Designing a minibinder against a type 11 methyltransferase

Our target was a type 11 methyltransferase from Flavobacteriaceae, possibly just one domain of the full protein. The site of interest was a surface of strands and neighbouring loops, and the binder was a helical miniprotein of 79 residues.

Target sequence: MDVTIYKTNVNNEHVAQQVITQLQAIIPDFMINFDLEDCDNILRLSGNRMVSDLVIQCLTSNGFECSEIV

Starting binder: QRQRMSEADRRRLNNIKEQIYQIRRQIRKLNPARADRLRREDQAIRRDFAANEFKGFDEFEAEQDKLEAKLKAAIKAEQ

Predicted structure:
């Protein structure tokens, strides 16, 4: 199980839940959560395959910034 | 010559990313001044790794472990 984290500018719980719902439909095999208390509004994924292009495309198509951390 | 990353190295990097996430979550539990100091230490360690200032994963992991130990001690002291 591999963890990937992303810096975002998603800053409210309602939008975060909408993004999670969209991502869950695309990558139903992943655990997905936001940590909006983090100053970088962290998006955390846990799964077994590479999906960073999909995640970044999903957030950017919704008008948000998203970049993978380390 | 192309640089390659083994499956073992990819898994180490993913475990390091999880450790970074958990450290960031725990730092928020501290008083603001101490949290700011530890957040700056975390950022410096990641910056040095990204700039290839570490010779490999072992040095990066050792610095992360030291930071985590400081964090655990600080949280206990504030309880």
């Amino acid at each position: 199980m591999d963890v990937t984290i992303y810096k975002t500018n998603v800053n409210n719980e309602h939008v975060a839940q909408q993004v999670i719902t969209q991502l869950q439909a695309i990558i139903p095999d992943f655990m997905i959560n936001f940590d909006l208390e983090d100053c970088d509004n962290i998006l955390r994924l846990s799964g077994n395959r590479m999906v960073s292009d999909l995640v970044i495309q999903c957030l950017t198509s919704n008008g948000f910034e998203c970049s993978e951390i380390v | 010559q192309r640089q390659r990353m083994s499956e073992a190295d990819r898994r180490r990097l993913n475990n390091i990313k999880e450790q970074i996430y958990q450290i960031r979550r725990q730092i928020r539990k501290l008083n603001p001044a101490r949290a700011d100091r530890l957040r700056r230490e975390d950022q410096a360690i990641r910056r040095d790794f990204a700039a290839n200032e570490f010779k490999g994963f072992d040095e990066f992991e050792a610095e992360q472990d030291k930071l985590e130990a400081k964090l655990k001690a600080a949280i206990k002291a504030e309880q």

On the target, the site took in strand residues D2 to I5, N33, D35, I42, R44, E68 and I69, along with loop residues M1, E37 to D40, and V70. Every structure and binding effect here was inferred by computation, not observed in an experiment. Each variant was made by mutating the running best binder and was then compared with it. We began with a design that could not be placed on the target with any confidence.

1. The first variant, I27L+Q64Y, scored below the starting design. It shifted the branch point of a hydrophobic side chain in helix 1 and put an aromatic ring in place of an amide in helix 3. Neither design had a trustworthy placement, so no contact could account for the drop.

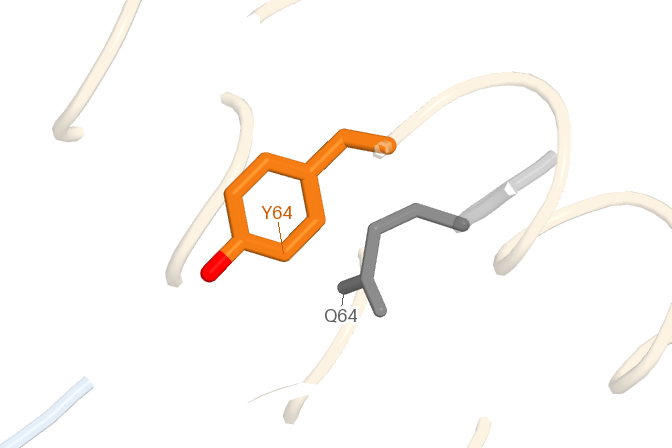
Q64Y, with no target residue near enough to draw; close-ups show the old side chain in gray, the new one in orange and target residues in blue. Each close-up shows one of several predicted models, with close polar atoms joined by dashes; the text counts only contacts that most of the models share.

2. N14S+K17S came out about level with the start. Both helix 1 positions became small serines, and a positive charge went with the lysine. The binder's position on the target remained uncertain, and we stayed with the original sequence.

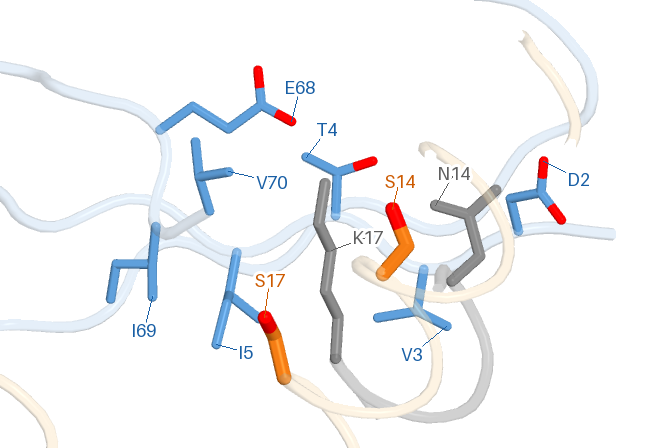
N14S and K17S with target residues D2 to I5 and E68 to V70.

3. With R24K+R28K, the score fell below the starting design's. Lysine kept the positive charge at both helix 1 positions, but it offers fewer hydrogen-bond donors than arginine. Without a reliable complex, we could not tell whether that difference mattered.

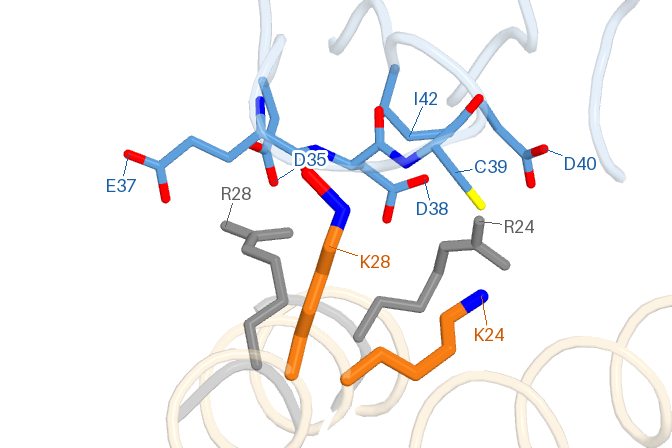
R24K and R28K with target residues D35, E37 to D40, and I42.

4. L13I+K17F also scored below the start. It gave helix 1 a beta-branched residue, generally less comfortable in a helix than leucine, and exchanged a charge for a large hydrophobic ring. The added hydrophobic surface brought no definite binding mode.

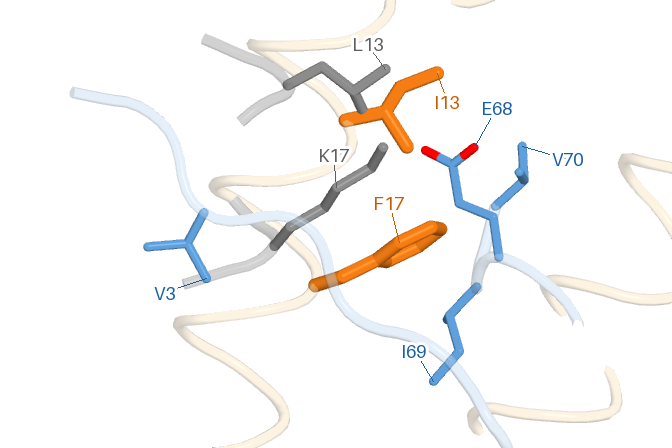
L13I and K17F with target residues V3, E68, I69 and V70.

5. Next came R24Y+R46E, which scored roughly even with the start. An arginine in helix 1 became aromatic, and another in helix 2 became acidic. That was a considerable change in charge, but with neither binder reliably docked, the tie said little about what these positions needed.

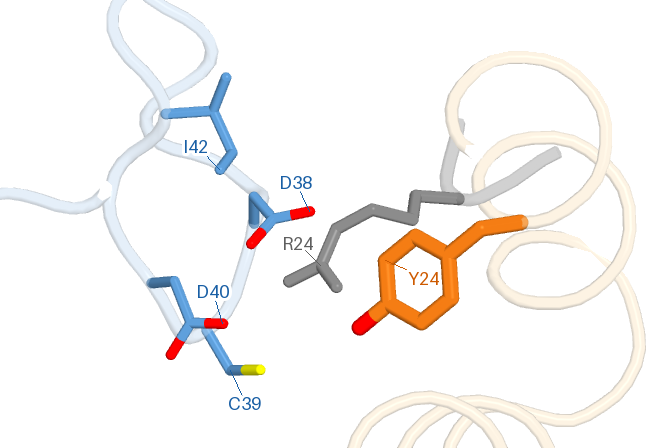
R24Y with target residues D38, C39, D40 and I42.

6. R24M+R25Q left the score essentially unchanged. Adjacent arginines in helix 1 gave way to long, neutral side chains that suit a helix well. The placement was still unresolved, and the starting design remained the running best.

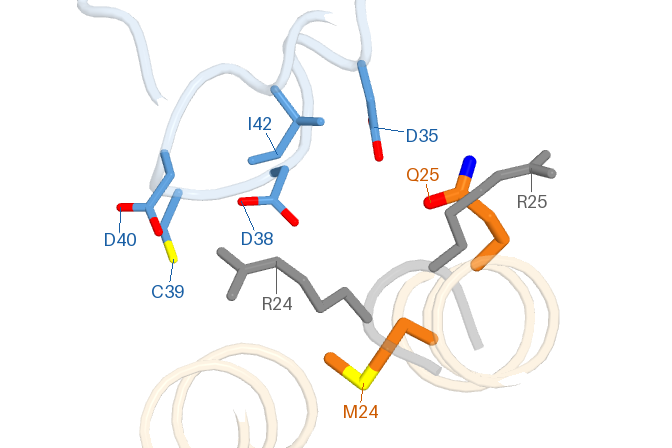
R24M and R25Q with target residues D35, D38 to D40, and I42.

7. N14T+K17H scored below the start. At the helix 1 positions where serines had made little difference, we now had a branched threonine and a mostly uncharged histidine ring. There was no dependable interface from which to read a cause.

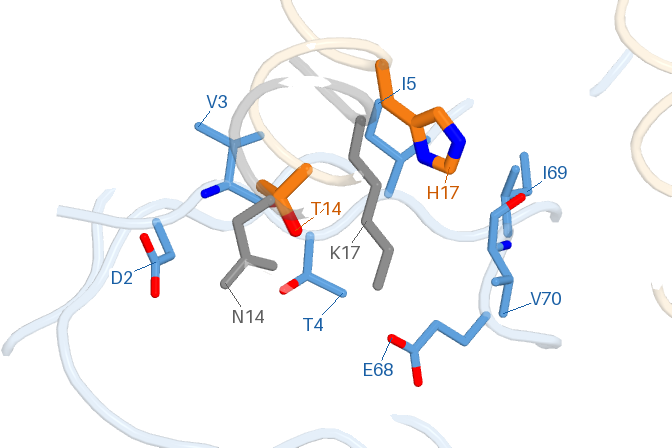
N14T and K17H with target residues D2 to I5 and E68 to V70.

8. E18N+Q64Y scored above the start and became the running best. The binder now took up a definite position, with N18 of helix 1 resting against target V3, while Y64 in helix 3 made no lasting contact with the target. Removing a negative charge may have eased the approach to a site rich in aspartate and glutamate. E18N looked the likelier contributor, since Q64Y had also appeared in the lower-scoring variant 1, but neither was tested alone. Both were carried forward, and we now had a modelled interface to reason from.

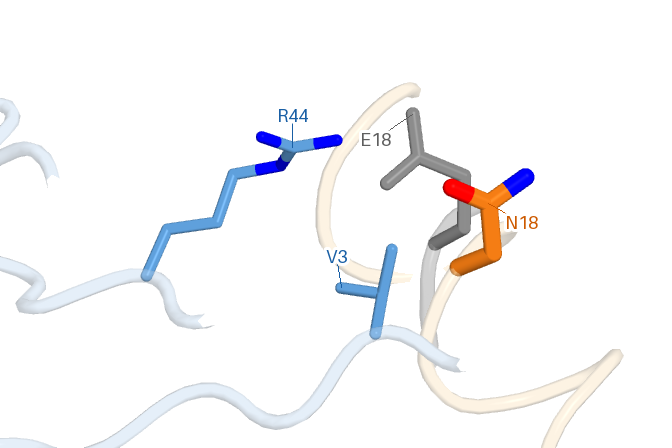
E18N with target residues V3 and R44.

9. I20M+R24N scored far below the new running best. In helix 1, I20 had lain against target I5, and R24 had formed salt bridges with target D38 and D40. Methionine is more flexible than isoleucine, and asparagine has neither the reach nor the charge of arginine. The complex became uncertain again, plausibly because a hydrophobic contact and a charge pairing were disturbed together.

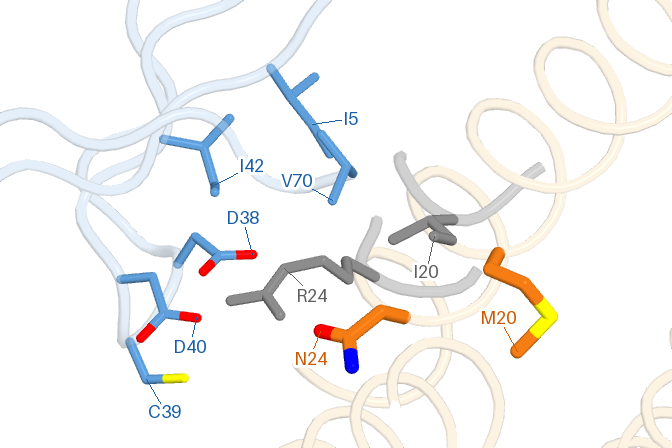
I20M and R24N with target residues I5, D38 to D40, I42 and V70.

10. For Y21V+R28T, the score was again far below the running best. The binder's Y21 had nestled against target I5, I42 and R44 and hydrogen-bonded to target N33. Further along helix 1, R28 had paired with target D35 and E37, also lying against the latter. Short, branched side chains were unlikely to span either gap, and they supplied neither the ring nor the charge. The variant had no convincing placement, though we could not divide the loss between the mutations.

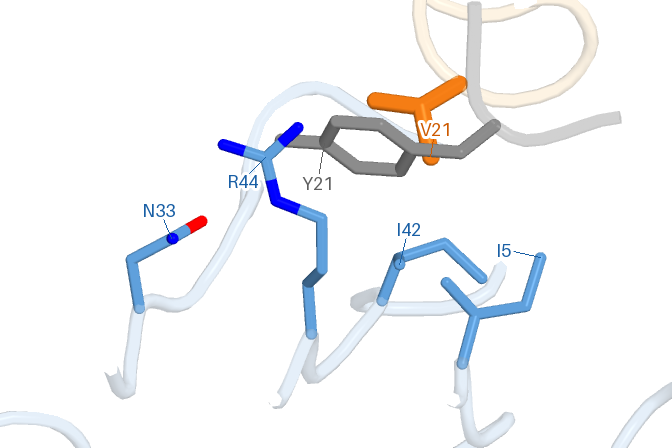
Y21V with target residues I5, N33, I42 and R44.

11. N14D+N18L scored below the running best. The binder's N14 had touched and hydrogen-bonded to target D2, so an aspartate here would have set one negative charge beside another. Leucine might have seemed a natural partner for target V3, which N18 had touched, but it was bulkier and lacked the polar amide. Charge repulsion was a reasonable guess, although the variant's docking was too uncertain to confirm it.

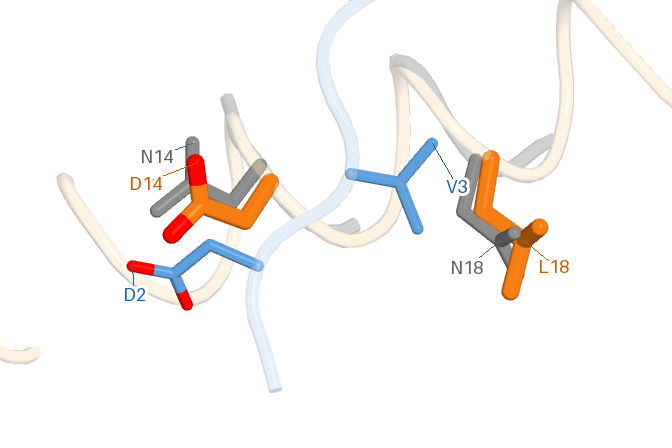
N14D and N18L with target residues D2 and V3.

12. I20A+R46I landed far below the running best. Alanine removed most of the side chain that had met target I5. In helix 2, R46 had leaned on target I69 and V70, a reminder that arginine can use its long stem for packing. Isoleucine was more hydrophobic but shorter, and may not have reached as far. With both contacts altered, the binder no longer settled reliably on the target.

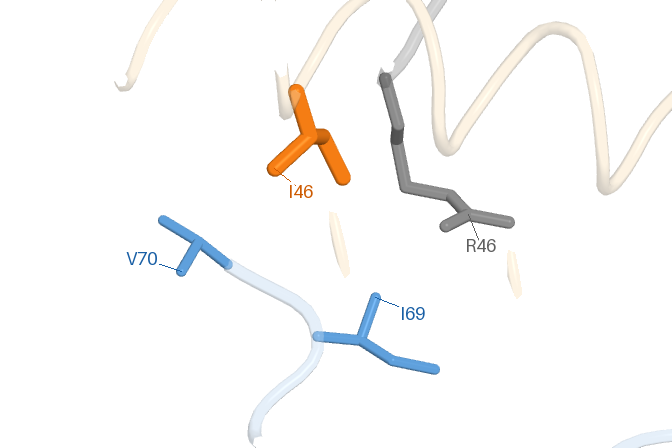
R46I with target residues I69 and V70.

13. F49P+F60L likewise scored far below the running best. The binder's F49, in helix 2, had only grazed target V70, while F60, in helix 3, had sat against it. Proline tends to break a helix, and leucine fills less space than phenylalanine. The well-defined complex disappeared, which could have reflected damage to the binder's own fold as much as lost contact with the target.

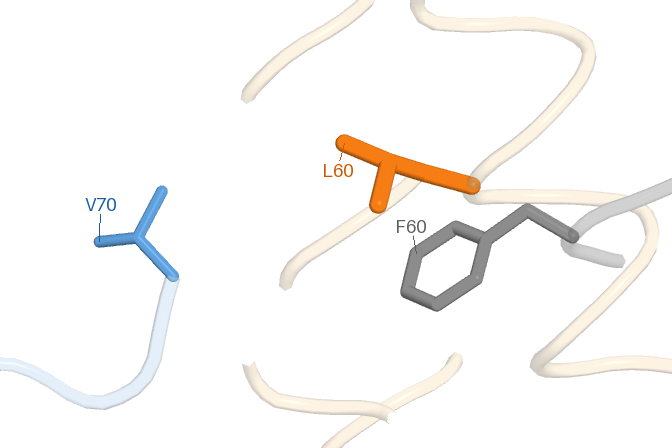
F60L with target residue V70.

14. L13I+R39K, conservative as it was, scored far below the running best. L13 in helix 1 had been in contact with target V70, and R39 in helix 2 had just brushed target C39. Afterwards the binder could not be placed with confidence. L13I had also been part of the lower-scoring variant 4, so branching close to the backbone may have suited this position poorly, but on both occasions another mutation came with it.

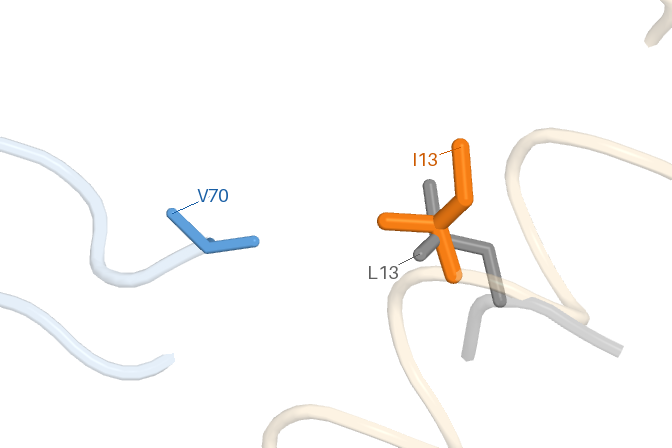
L13I with target residue V70.

15. R24D+R46V scored below the running best. The binder moved to a different pose, in which neither new residue kept a consistent hold on the target. Its salt bridges from position 24 to target D38 and D40 were gone, as was the contact of position 46 with target I69 and V70. An aspartate facing that acidic loop would probably have been repelled, and valine was probably too short. Neutral replacements for R24 had appeared in the tied variants 5 and 6, but those were compared with a design that had no established interface to lose.

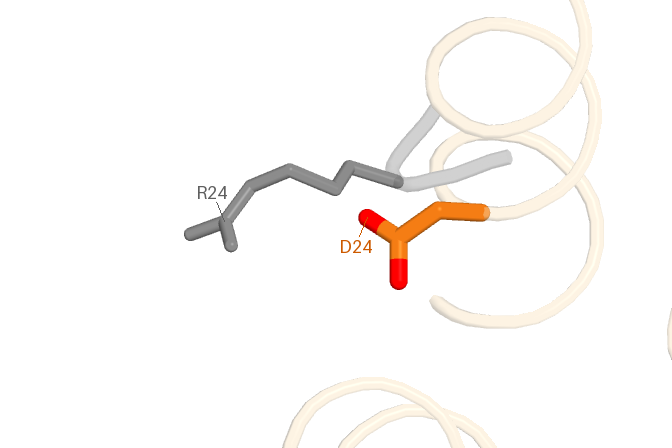
R24D, with the old binder laid onto the new pose and no target residue near enough to draw.

16. Y21R+R28A put the score far below the running best. Arginine at binder position 21 replaced the ring that had covered target I5 and I42, and would have brought a positive charge close to target R44. Alanine at position 28 could not pair with target D35 or E37. As in variant 10, changing these positions together left the binding mode undefined, and their separate contributions stayed unknown.

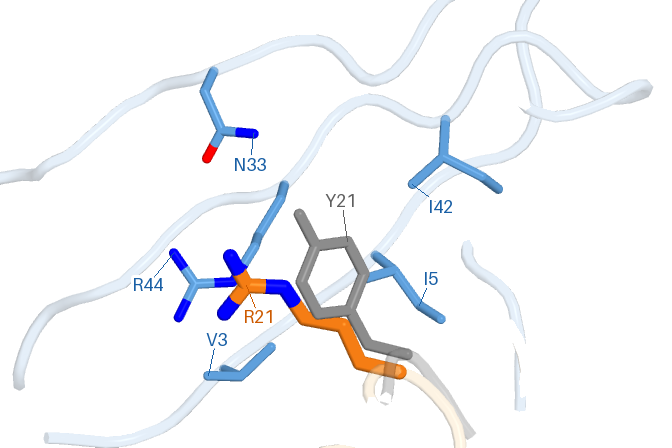
Y21R, with the variant laid onto the earlier design's pose, beside target residues V3, I5, N33, I42 and R44.

17. N14S+D48K scored far above the running best and took its place. The binder's S14 still touched target D2, but it now hydrogen-bonded to the backbone of target V3, where N14 had bonded to D2. Nearby, the binder's K17 gained contact with target V3 and its N18 gained a hydrogen bond to target R44, while its R46 let go of target I69. The smaller serine may have let helix 1 sit more snugly against the strand. Position 48, in helix 2, stayed clear of the target before and after, though turning it positive may have helped at a distance against an acidic site. N14S had brought no gain in variant 2, but there it came with the loss of K17, in a binder with no settled position. We could not credit either mutation alone, and both were carried forward.

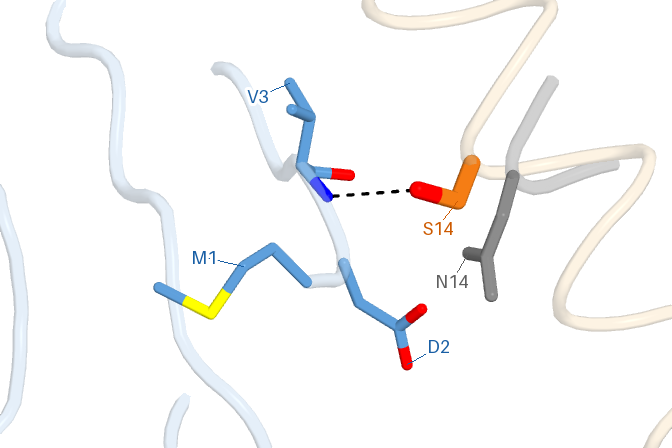
N14S with target residues M1, D2 and V3.

18. R39H+E53K scored far below this running best. Binder position 39 lost its faint touch on target C39, and position 53, in a loop, was out of contact in both designs. Elsewhere, the binder's Y21 lost its hydrogen bond to target N33 and gained contact with target D35, and its R46 returned to target I69. The lost hydrogen bond may have contributed, but these modest shifts did not explain so large a fall. Adding a lysine away from the interface was evidently no guarantee of improvement.

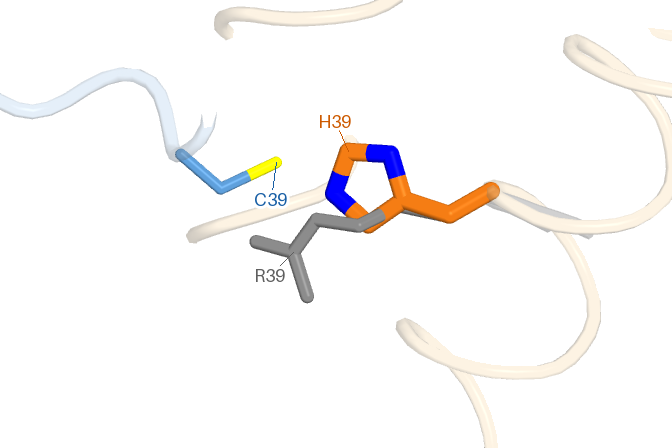
R39H with target residue C39.

19. With R11Q+I20Y, the design scored far below the running best. In helix 1, R11 had made only glancing contact with target D2, though its charge may have been useful there. Tyrosine was probably too bulky for the space where I20 met target I5, and the variant had no dependable placement. Methionine, alanine and tyrosine at position 20 had now all accompanied large drops. That suggested a close fit for isoleucine, although each had come with a second mutation.

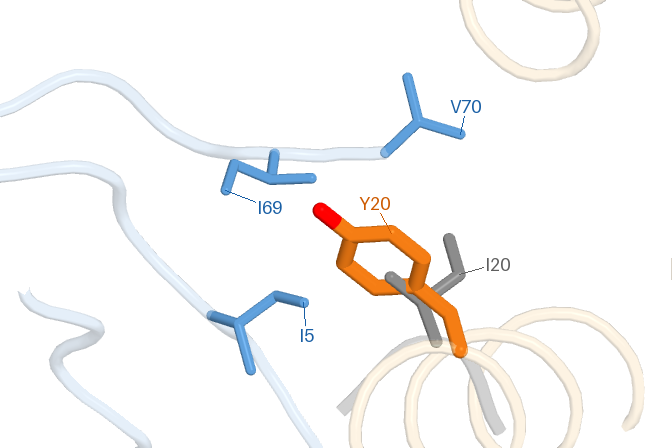
I20Y with target residues I5, I69 and V70.

The overall best was variant 17, which carried N14S+E18N+D48K+Q64Y. It scored far above the starting design, and its interface was predicted with confidence.

Final binder: QRQRMSEADRRRLSNIKNQIYQIRRQIRKLNPARADRLRREDQAIRRKFAANEFKGFDEFEAEYDKLEAKLKAAIKAEQ

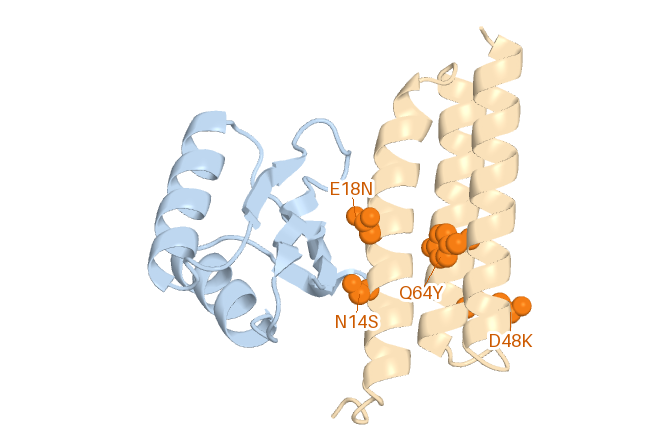
The whole final complex, with the target in pale blue, the binder in pale orange and the side chains that differ from the start as orange spheres.

So what did this target want from a binder? The predictions favored an interface carried mainly by helix 1. At one end, they favored small polar residues, with S14 bonding to the backbone of target V3, and N18 touching target V3 and bonding to target R44. In the middle, they favored a compact, branched I20 against target I5, and an aromatic Y21 that covered target I5, I42 and R44 while hydrogen-bonding to target N33. At the other end, they favored long, positive side chains, with R24 meeting target D38 and D40, and R28 meeting target D35 and E37. The binder's R2 and K17 added salt bridges to target E68, and its K17, R46, F49 and F60 gathered around target V70, offering long stems or aromatic rings for packing.

The predictions disfavored designs with acidic residues at binder positions 14 or 24, a reshaped side chain at 13 or 20, shortened arginines at 24, 28, 39 or 46, or the loss of the rings at 21, 49 and 60, including a proline in helix 2. Because the mutations came in pairs, these were leanings rather than verdicts on single residues. Overall, the models favored a closely fitted hydrophobic centre, with small polar groups beside the target's first strand and positive charges long enough to reach its acidic residues.